# Fitting a nanobody to a PIN family toxin

How do you cover a hydrophobic patch that has charged side chains all around it? That was the problem posed by this site on a bacterial putative toxin-antitoxin system toxin component of the PIN family, where leucines, an isoleucine and a phenylalanine lie beside an aspartate, an arginine and several lysines. All structures and binding outcomes described here were computed, not measured at the bench.

Target sequence: MLKVVLDANIFVSAVLKPHSDLAKIFELVKEDKIKLILSDDILSEIRTVLLYPKIRKRHRRTPKEIHTFLKKTVRVSIVASGGTKVEEIKDDQEDNKYLSAALEGKADFIISGDHHLKDLKIFHGIRILDPSTFLKLMAKSVEK

Starting nanobody (VHH): EVQLVESGGGLVQAGGSLRLSCVASGITLSELSNAWYRQPPGNERDWVATIFVDEIYYADSVKGRFTVSRDNAKNTLYLQMNSLEPEDTATYYCWDLLNRIWGQGTLVTVSS

Folding the sequences together gives this model.
């Protein structure tokens, strides 16, 4: 089973647009085709963004519903302990948490639209892909 | 039985060359991603090189010296290692991403 780290902004966008191509990533999790790797730092960012008033207006979920959703997601995910530290990206050090989680969780992919992450292209054998490229690859693999 | 089998390792002097092979049996090497990793004595496994679809990536420590290739007709992944250094001493493993399978490893020892 492929293991992936999902950029918090891509994760939030998939939640906000449940019928989008990005929401297909969640269908792959439900079908046991992929496994999410999370960490406390990543979860904290996702929670913070989902609770912003501007974002809450779009999804219309209560904070309690958000916490329930995140608890369910954690139950089906690999949670990295946060013991591995990475300082690979100097221009945007907040992105290093995705590299840390990916390395510690032995991710196969990092799915991100962020240029600082994507410009690495590959990190310790972990390929960094935008969501559309990842979904195209999964479509070819699933059909076989 | 499904397996990957590496070969071509051995003892070589610094500056020398070796060609490693990884033959898949029971499966076809994936069209998605095949990679070489290495584990130096007493250390963790390190990434060396990856073929991802039609893109090729190398770790900085081997760039320009190592070349990865794949022969689909022979179901074989190769690693050509040139200008070997003592720091290249390790057990080399091949990896197939889609099938999630490691080889058994082949030892490369580079003497000074």
């Amino acid at each position: 089973m492929l293991k992936v780290v999902l950029d918090a902004n891509i994760f939030v966008s998939a939640v906000l647009k449940p019928h989008s191509d990005l929401a297909k990533i969640f269908e792959l999790v439900k079908e046991d085709k992929i496994k999410l790797i999370l960490s406390d730092d990543i979860l904290s960012e996702i929670r913070t963004v989902l609770l912003y008033p501007k974002i809450r207006k779009r999804h219309r979920r209560t904070p309690k519903e958000i916490h329930t959703f995140l608890k369910k997601t954690v139950r089906v995910s690999i949670v990295a302990s946060g013991g591995t530290k990475v300082e690979e990206i100097k221009d945007d050090q907040e992105d290093n948490k995705y590299l840390s989680a990916a390395l510690e969780g032995k991710a196969d992919f990092i799915i991100s639209g962020d240029h600082h992450l994507k410009d690495l292209k590959i990190f310790h054998g972990i390929r960094i892909l935008d969501p559309s490229t990842f979904l195209k690859l999964m479509a070819k693999s699933v059909e076989k | 039985e499904v397996q990957l089998v590496e070969s071509g390792g051995g003892l070589v002097q610094a500056g020398g060359s070796l060609r490693l092979s990884c033959v898949a049996s029971g499966i076809t090497l994936s069209e998605l991603s095949n990679a070489w990793y290495r584990q130096p004595p007493g250390n963790e496994r390190d990434w060396v090189a990856t073929i991802f679809v039609d893109e090729i990536y190398y770790a900085d420590s081997v760039k320009g010296r190592f070349t990865v290739s794949r022969d689909n007709a022979k179901n074989t992944l190769y690693l050509q290692m040139n200008s070997l250094e003592p720091e290249d001493t390790a057990t080399y493993y091949c990896w197939d991403l889609l099938n999630r399978i490691w080889g058994q490893g082949t030892l490369v020892t580079v003497s000074s």

Numbering runs sequentially along each chain and follows no antibody scheme.

In the starting model, the binder's CDR2 set F52 against target F109, R127, L129 and L137, with binder E55 and Y57 also meeting R127. Binder T50 touched target I122, and framework W47 covered target I122, H124 and G125. L32 in CDR1 reached target L137, while L97 and R100 in CDR3 faced the target's N-terminus and the area around its D108.

## R100H

Binder R100 lay against target M1 and formed a salt bridge with D108, close to the like charge of K3. The histidine mutant underperformed the starting design in silico and was dropped.

It could not be placed reliably on the target, leaving no new contacts to interpret. A short, rigid imidazole may have given up the salt bridge without reaching anything in its place.

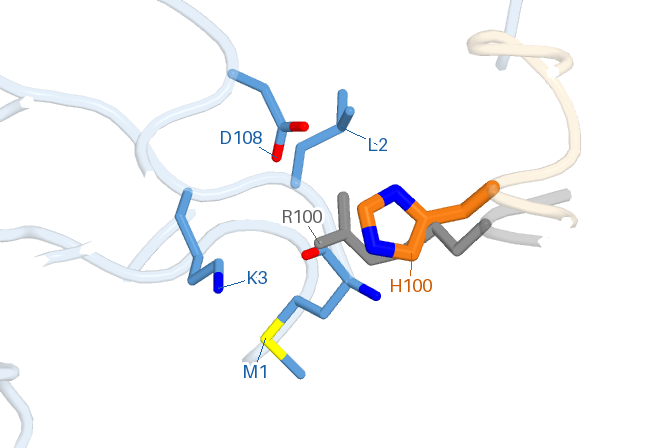
R100H near target M1, L2, K3 and D108, with the old side chain in gray, the new one in orange and target residues in blue. Only one of the repeated predictions is pictured each time, with dashes for its possible hydrogen bonds; the text counts only contacts that most of the models share.

## Y57F

In CDR2, Y57 rested on target K121, I122 and R127 and made a hydrogen bond to R127. Phenylalanine outperformed it in silico, and this mutant became the current lead.

F57 kept the same neighbors without the hydrogen bond. The ring was probably the useful part: a partly buried hydroxyl must shed water, and its hydrogen bond does not always repay that cost.

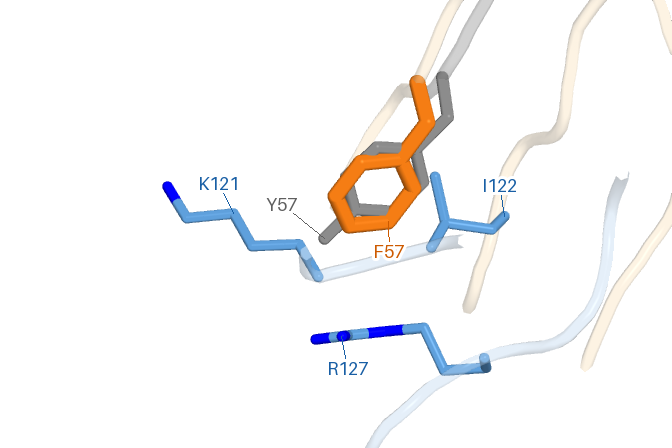
Y57F beside target K121, I122 and R127.

## E31S/F57Y

E31 in CDR1 had no consistent partner on the target, while binder F57 touched target K121, I122 and R127. In silico, the double mutant underperformed the current lead, so neither edit was kept.

S31 likewise found no lasting contact, and Y57 regained its hydrogen bond to target R127. This agreed with the earlier preference for phenylalanine, although the serine may have contributed too.

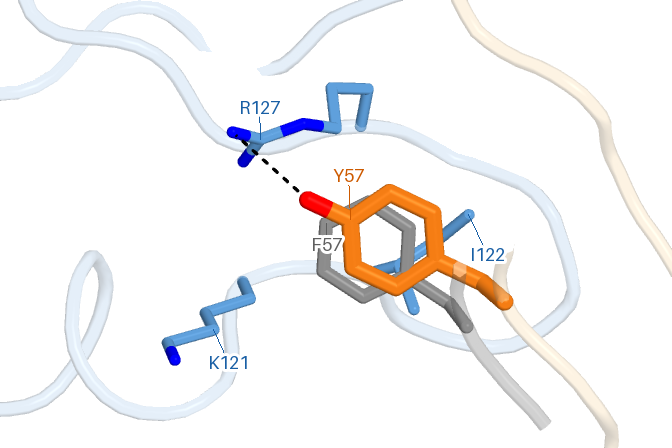
The F57Y edit with target K121, I122 and R127.

## E55K

Binder E55, in CDR2, formed a salt bridge with target R127. Reversing its charge gave a mutant that underperformed by a wide margin in silico, and glutamate stayed.

No dependable binding geometry emerged. The likely trouble was a positive charge placed next to the target's arginine, though this edit alone could not separate repulsion from loss of the salt bridge.

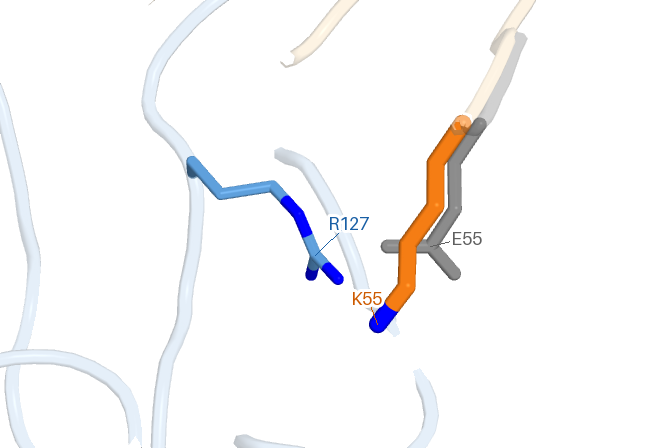
E55K laid onto the earlier design's pose, next to target R127.

## L97R

L97 in CDR3 sat against target L2, D108 and F109. Arginine here underperformed the current lead badly in silico and was discarded.

The mutant's position on the target was uncertain. Pairing with target D108 looks plausible on paper, but a long, charged side chain was probably hard to accommodate beside L2 and F109.

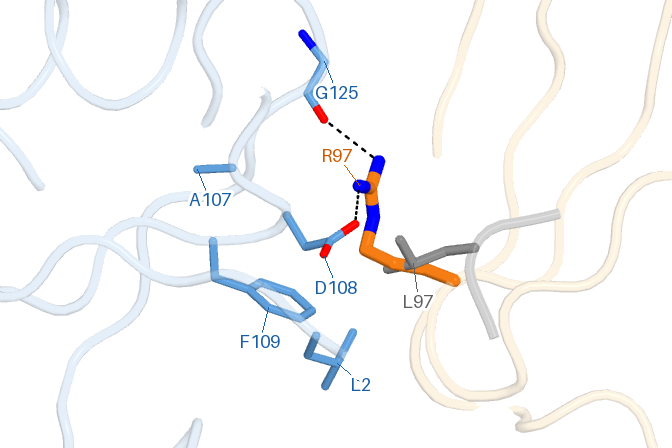
L97R among target L2, A107, D108, F109 and G125.

## R100Q

In the current lead, binder R100 still paired with target D108 while sitting near K3. The glutamine mutant outperformed that design in silico, and R100Q was carried forward alongside Y57F.

Q100 settled against target M1 and L2. Removing a positive charge near K3 may have been worth more than the salt bridge. Since histidine is also mostly neutral, glutamine's flexibility and reach presumably mattered as well.

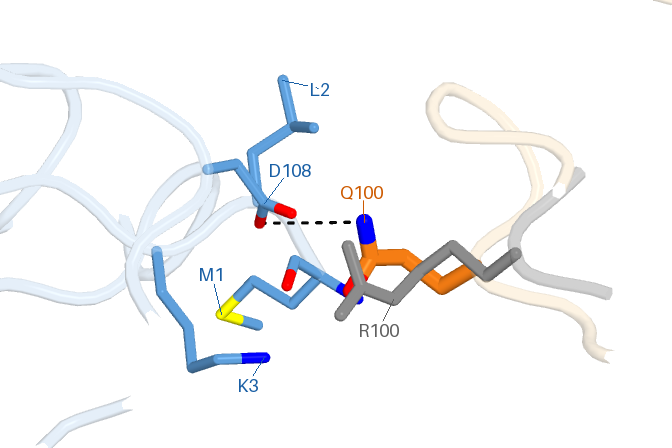
R100Q with target M1, L2, K3 and D108.

## F52Y/Q100M

Binder F52 contacted target F109, R127 and L137, and binder Q100 touched target M1 and L2. Changed together, they produced a mutant that heavily underperformed in silico, leaving the current lead in place.

The complex was too uncertain to read. One edit added a hydroxyl at a largely hydrophobic spot and the other removed a polar amide, and either could have been responsible.

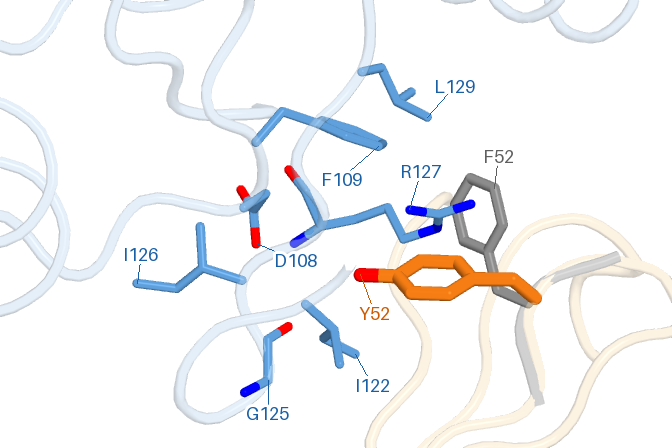
F52Y laid onto the earlier design's pose, among target residues including F109, I122, R127 and L129.

## L32I

L32 in CDR1 leaned on target L137. Its isomer isoleucine underperformed in silico, so leucine was retained.

I32 only grazed target L137 and S141. The two side chains are similarly hydrophobic, which points to shape: isoleucine apparently fitted less snugly against L137.

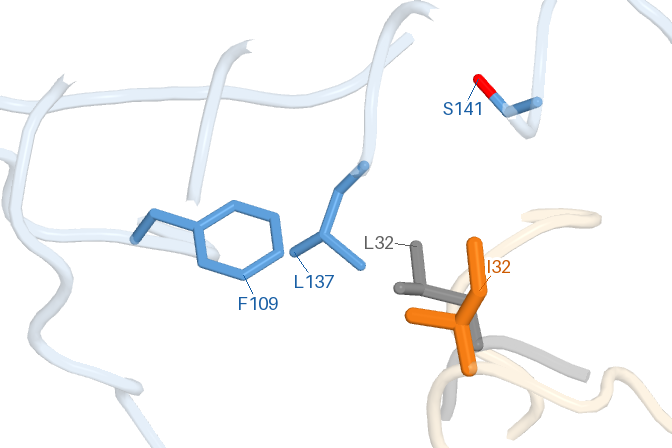
L32I near target F109, L137 and S141.

## L32A

This edit replaced the same binder leucine, the partner of target L137, with alanine. The mutant underperformed the current lead severely in silico and was set aside.

It had no well-defined placement on the target. A lone methyl group was probably too short to reach L137, suggesting that this position needed some hydrophobic bulk.

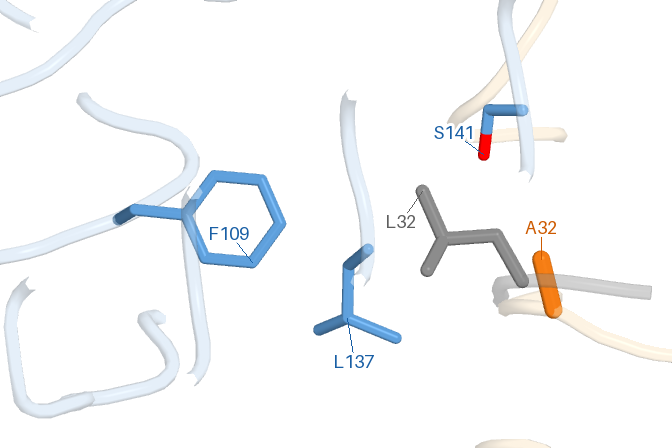
L32A superimposed on the earlier design's pose, with target F109, L137 and S141.

## F52Y

Here binder F52, which met target F109, R127 and L137, became tyrosine while Q100 stayed as it was. In silico, this single edit greatly underperformed the current lead and was not kept.

Again there was no trustworthy complex. The hydroxyl may have been crowded, or buried without a partner. F52Y was thus enough to account for the earlier double mutant's result, and the effect of Q100M remained unknown.

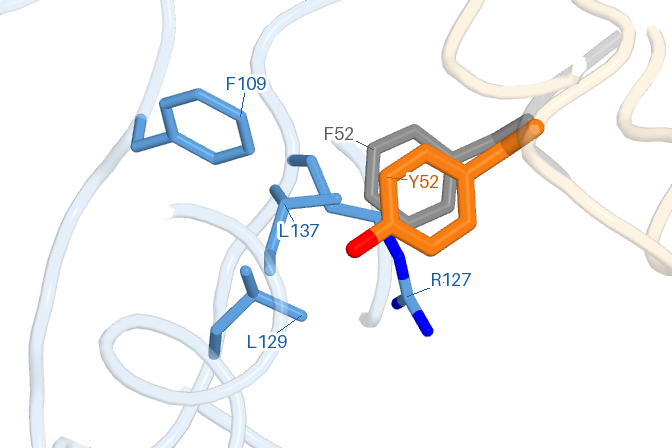
F52Y facing target F109, R127, L129 and L137.

## F57D

In the current lead's model, binder F57 lay across target I122 and R127. Aspartate underperformed it by a large margin in silico, and the ring stayed.

The prediction did not settle on a binding mode. An acid near an arginine can be favorable, but aspartate probably could not replace the broad nonpolar surface that covered I122 and lay along R127.

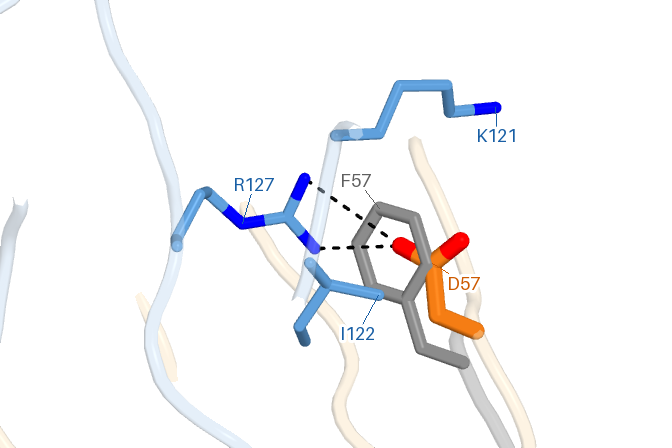
F57D beside target K121, I122 and R127.

## E31P

Although unengaged earlier, E31 in CDR1 touched the target's C-terminal K144 in the current lead's model and formed a salt bridge with it. The proline mutant outperformed that design in silico and replaced it, now carrying E31P/Y57F/R100Q.

P31 made no persistent contact with the target, so the contacts do not explain the gain. Proline restricts the backbone and may have steadied CDR1 in a useful shape, while a salt bridge to a chain end may have been worth little.

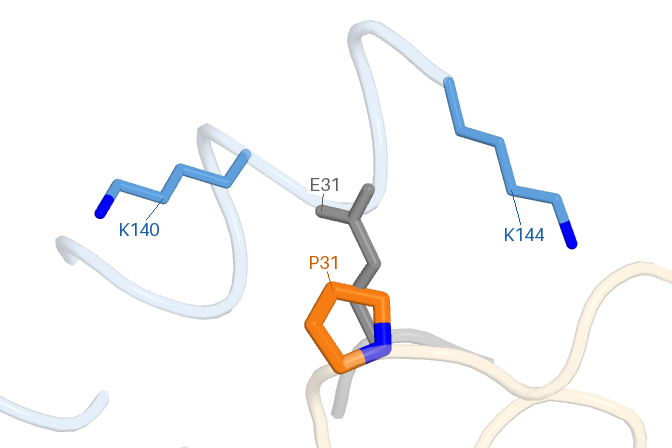
E31P with target K140 and K144.

## S30N/L97Q

S30 in CDR1 had no regular target contact, and L97 in CDR3 rested on target L2, D108 and F109. Together, the edits outperformed the current lead in silico, and both were carried forward.

N30 just brushed target S141. Q97 stayed against target D108 and F109 and hydrogen-bonded to both the side chain and the backbone of D108. Elsewhere, binder L98 gained contact with target L2 and F109, and binder L32 with target K140.

A neutral amide, smaller than arginine, may have satisfied D108 while the neighboring L98 took over the hydrophobic work. Neither edit was tried alone, however, so the credit belongs to the pair.

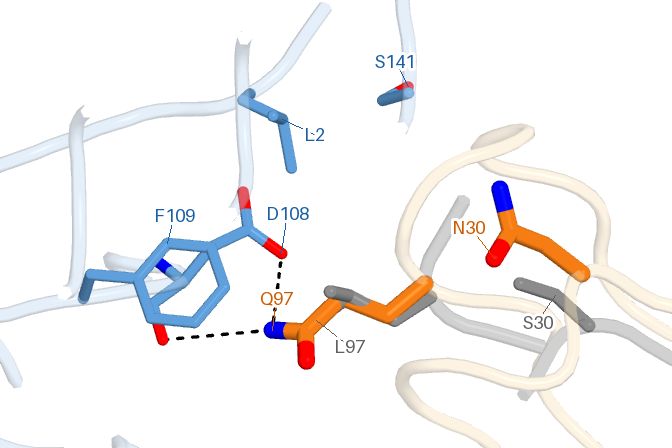
S30N/L97Q with target L2, D108, F109 and S141.

## F52K

Binder F52 was nestled among target F109, R127, L129 and L137. With lysine there, the mutant drastically underperformed in silico and was rejected.

No credible arrangement of the two proteins was predicted. Lysine would bring a charge into hydrophobic surroundings, beside the like charge of R127. Taken with the tyrosine result, this suggested a spot with little tolerance for polar groups.

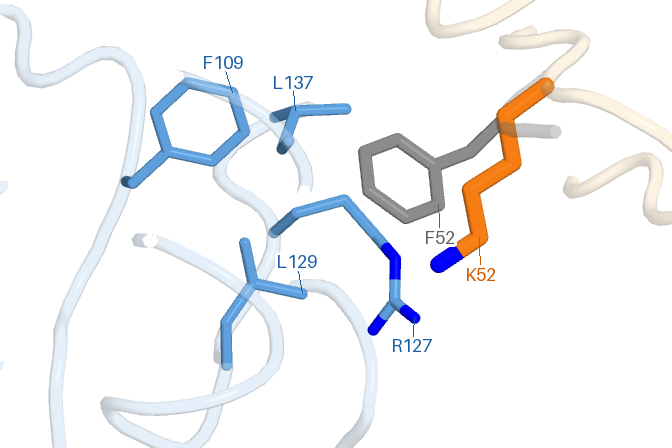
K52 of the F52K mutant laid onto the earlier design's pose, among target F109, R127, L129 and L137.

## T50I/F57L

These CDR2 residues shared target I122, with binder F57 also touching target K121 and R127. The pair of edits underperformed sharply in silico, and the current lead was unchanged.

I50 reached target I122 and R127, whereas L57 kept K121 and I122 but lost R127. The nanobody shifted, breaking the contact of binder F52 with target F109 and the salt bridge of binder E55. Binder L32 moved from target K140 to S141, while binder P31 and Q97 picked up target K140 and L2, respectively.

The new contacts apparently did not make up for the disturbed CDR2 packing. Either edit, or both, could have caused the shift.

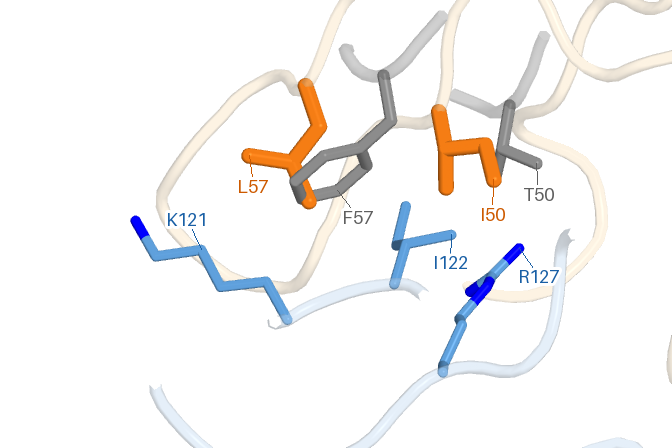
T50I/F57L beside target K121, I122 and R127.

## L32V/E55D

Binder L32 touched target L137 and K140, and binder E55 paired with target R127. Shortening both side chains left the mutant about level with the current lead in silico, and it was not adopted.

V32 held on to target L137 but not K140, D55 had no stable partner, and binder L98 lost its contact with target L137. Valine seemed to preserve enough packing, at least in this combination. Since it is beta-branched like isoleucine, branching alone cannot explain the L32I result.

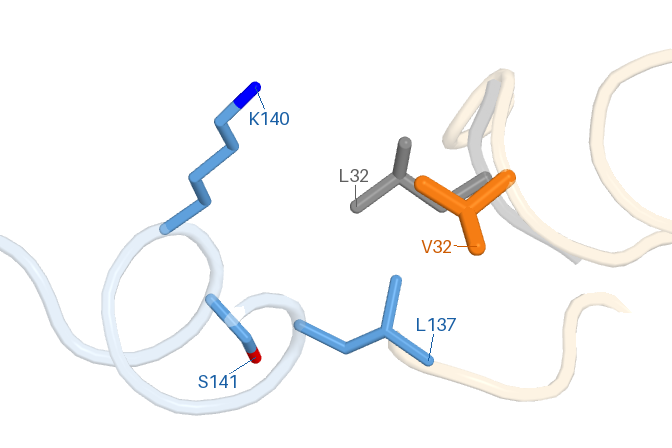
The L32V edit near target L137, K140 and S141.

## E55D

This mutant shortened only binder E55, the salt bridge partner of target R127. It roughly matched the current lead in silico, so glutamate remained.

D55 did not consistently reach the target. Binder T50 lost target I122, and binder L98 gained target S141. The salt bridge therefore looked dispensable, which suggests that E55K suffered mainly from the positive charge it introduced.

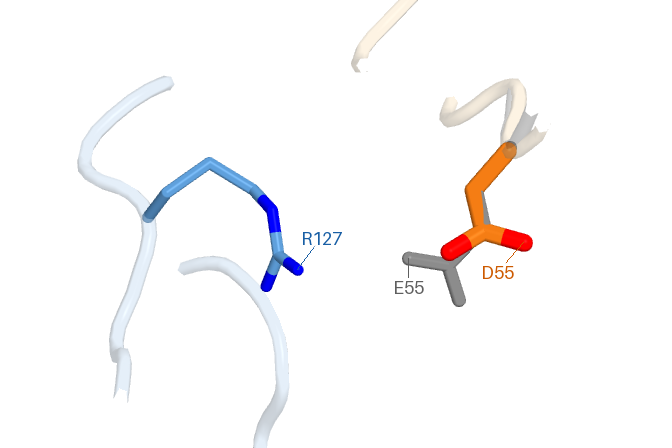
E55D next to target R127.

## The resulting design

The best design overall carried S30N/E31P/Y57F/L97Q/R100Q. It far outperformed the starting nanobody in silico, and its interface was predicted with confidence.

Final sequence: EVQLVESGGGLVQAGGSLRLSCVASGITLNPLSNAWYRQPPGNERDWVATIFVDEIFYADSVKGRFTVSRDNAKNTLYLQMNSLEPEDTATYYCWDQLNQIWGQGTLVTVSS

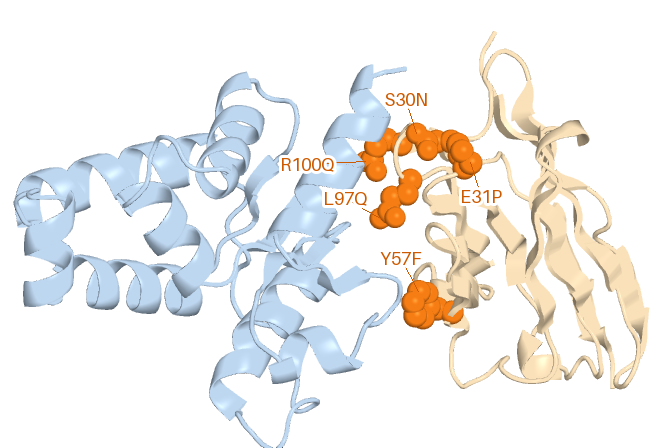
The whole final complex, with the target in pale blue, the binder in pale orange and the side chains that differ from the start as orange spheres.

## What this target wants from a binder

The predictions favored plain aromatic rings in CDR2: F52 against target F109, R127, L129 and L137, and F57 over target K121, I122 and R127. Binder W47 and T50 also covered target I122, although W47 was never varied and T50 never varied alone. At binder position 55, either acid served about equally well.

In CDR3, the favored arrangement placed neutral amides around target D108. Binder Q97 and Q100 both hydrogen-bonded to it in the final model, Q100 also bonded to the backbone of target M1, and binder L98 covered target L2, F109 and L137. The evidence for Q97 came only in combination with N30. In CDR1, the predictions preferred proline at position 31 and an aliphatic side chain at 32 that sat firmly on target L137, meaning leucine or perhaps valine.

The predictions argued against positive charge at binder positions 52, 55 and 97, a hydroxyl on either phenylalanine, aspartate at 57, histidine at 100, alanine or isoleucine at 32, and the T50I/F57L pair. Overall, predicted binding depended more on well-fitted nonpolar surface and on keeping like charges apart than on preserving any one salt bridge.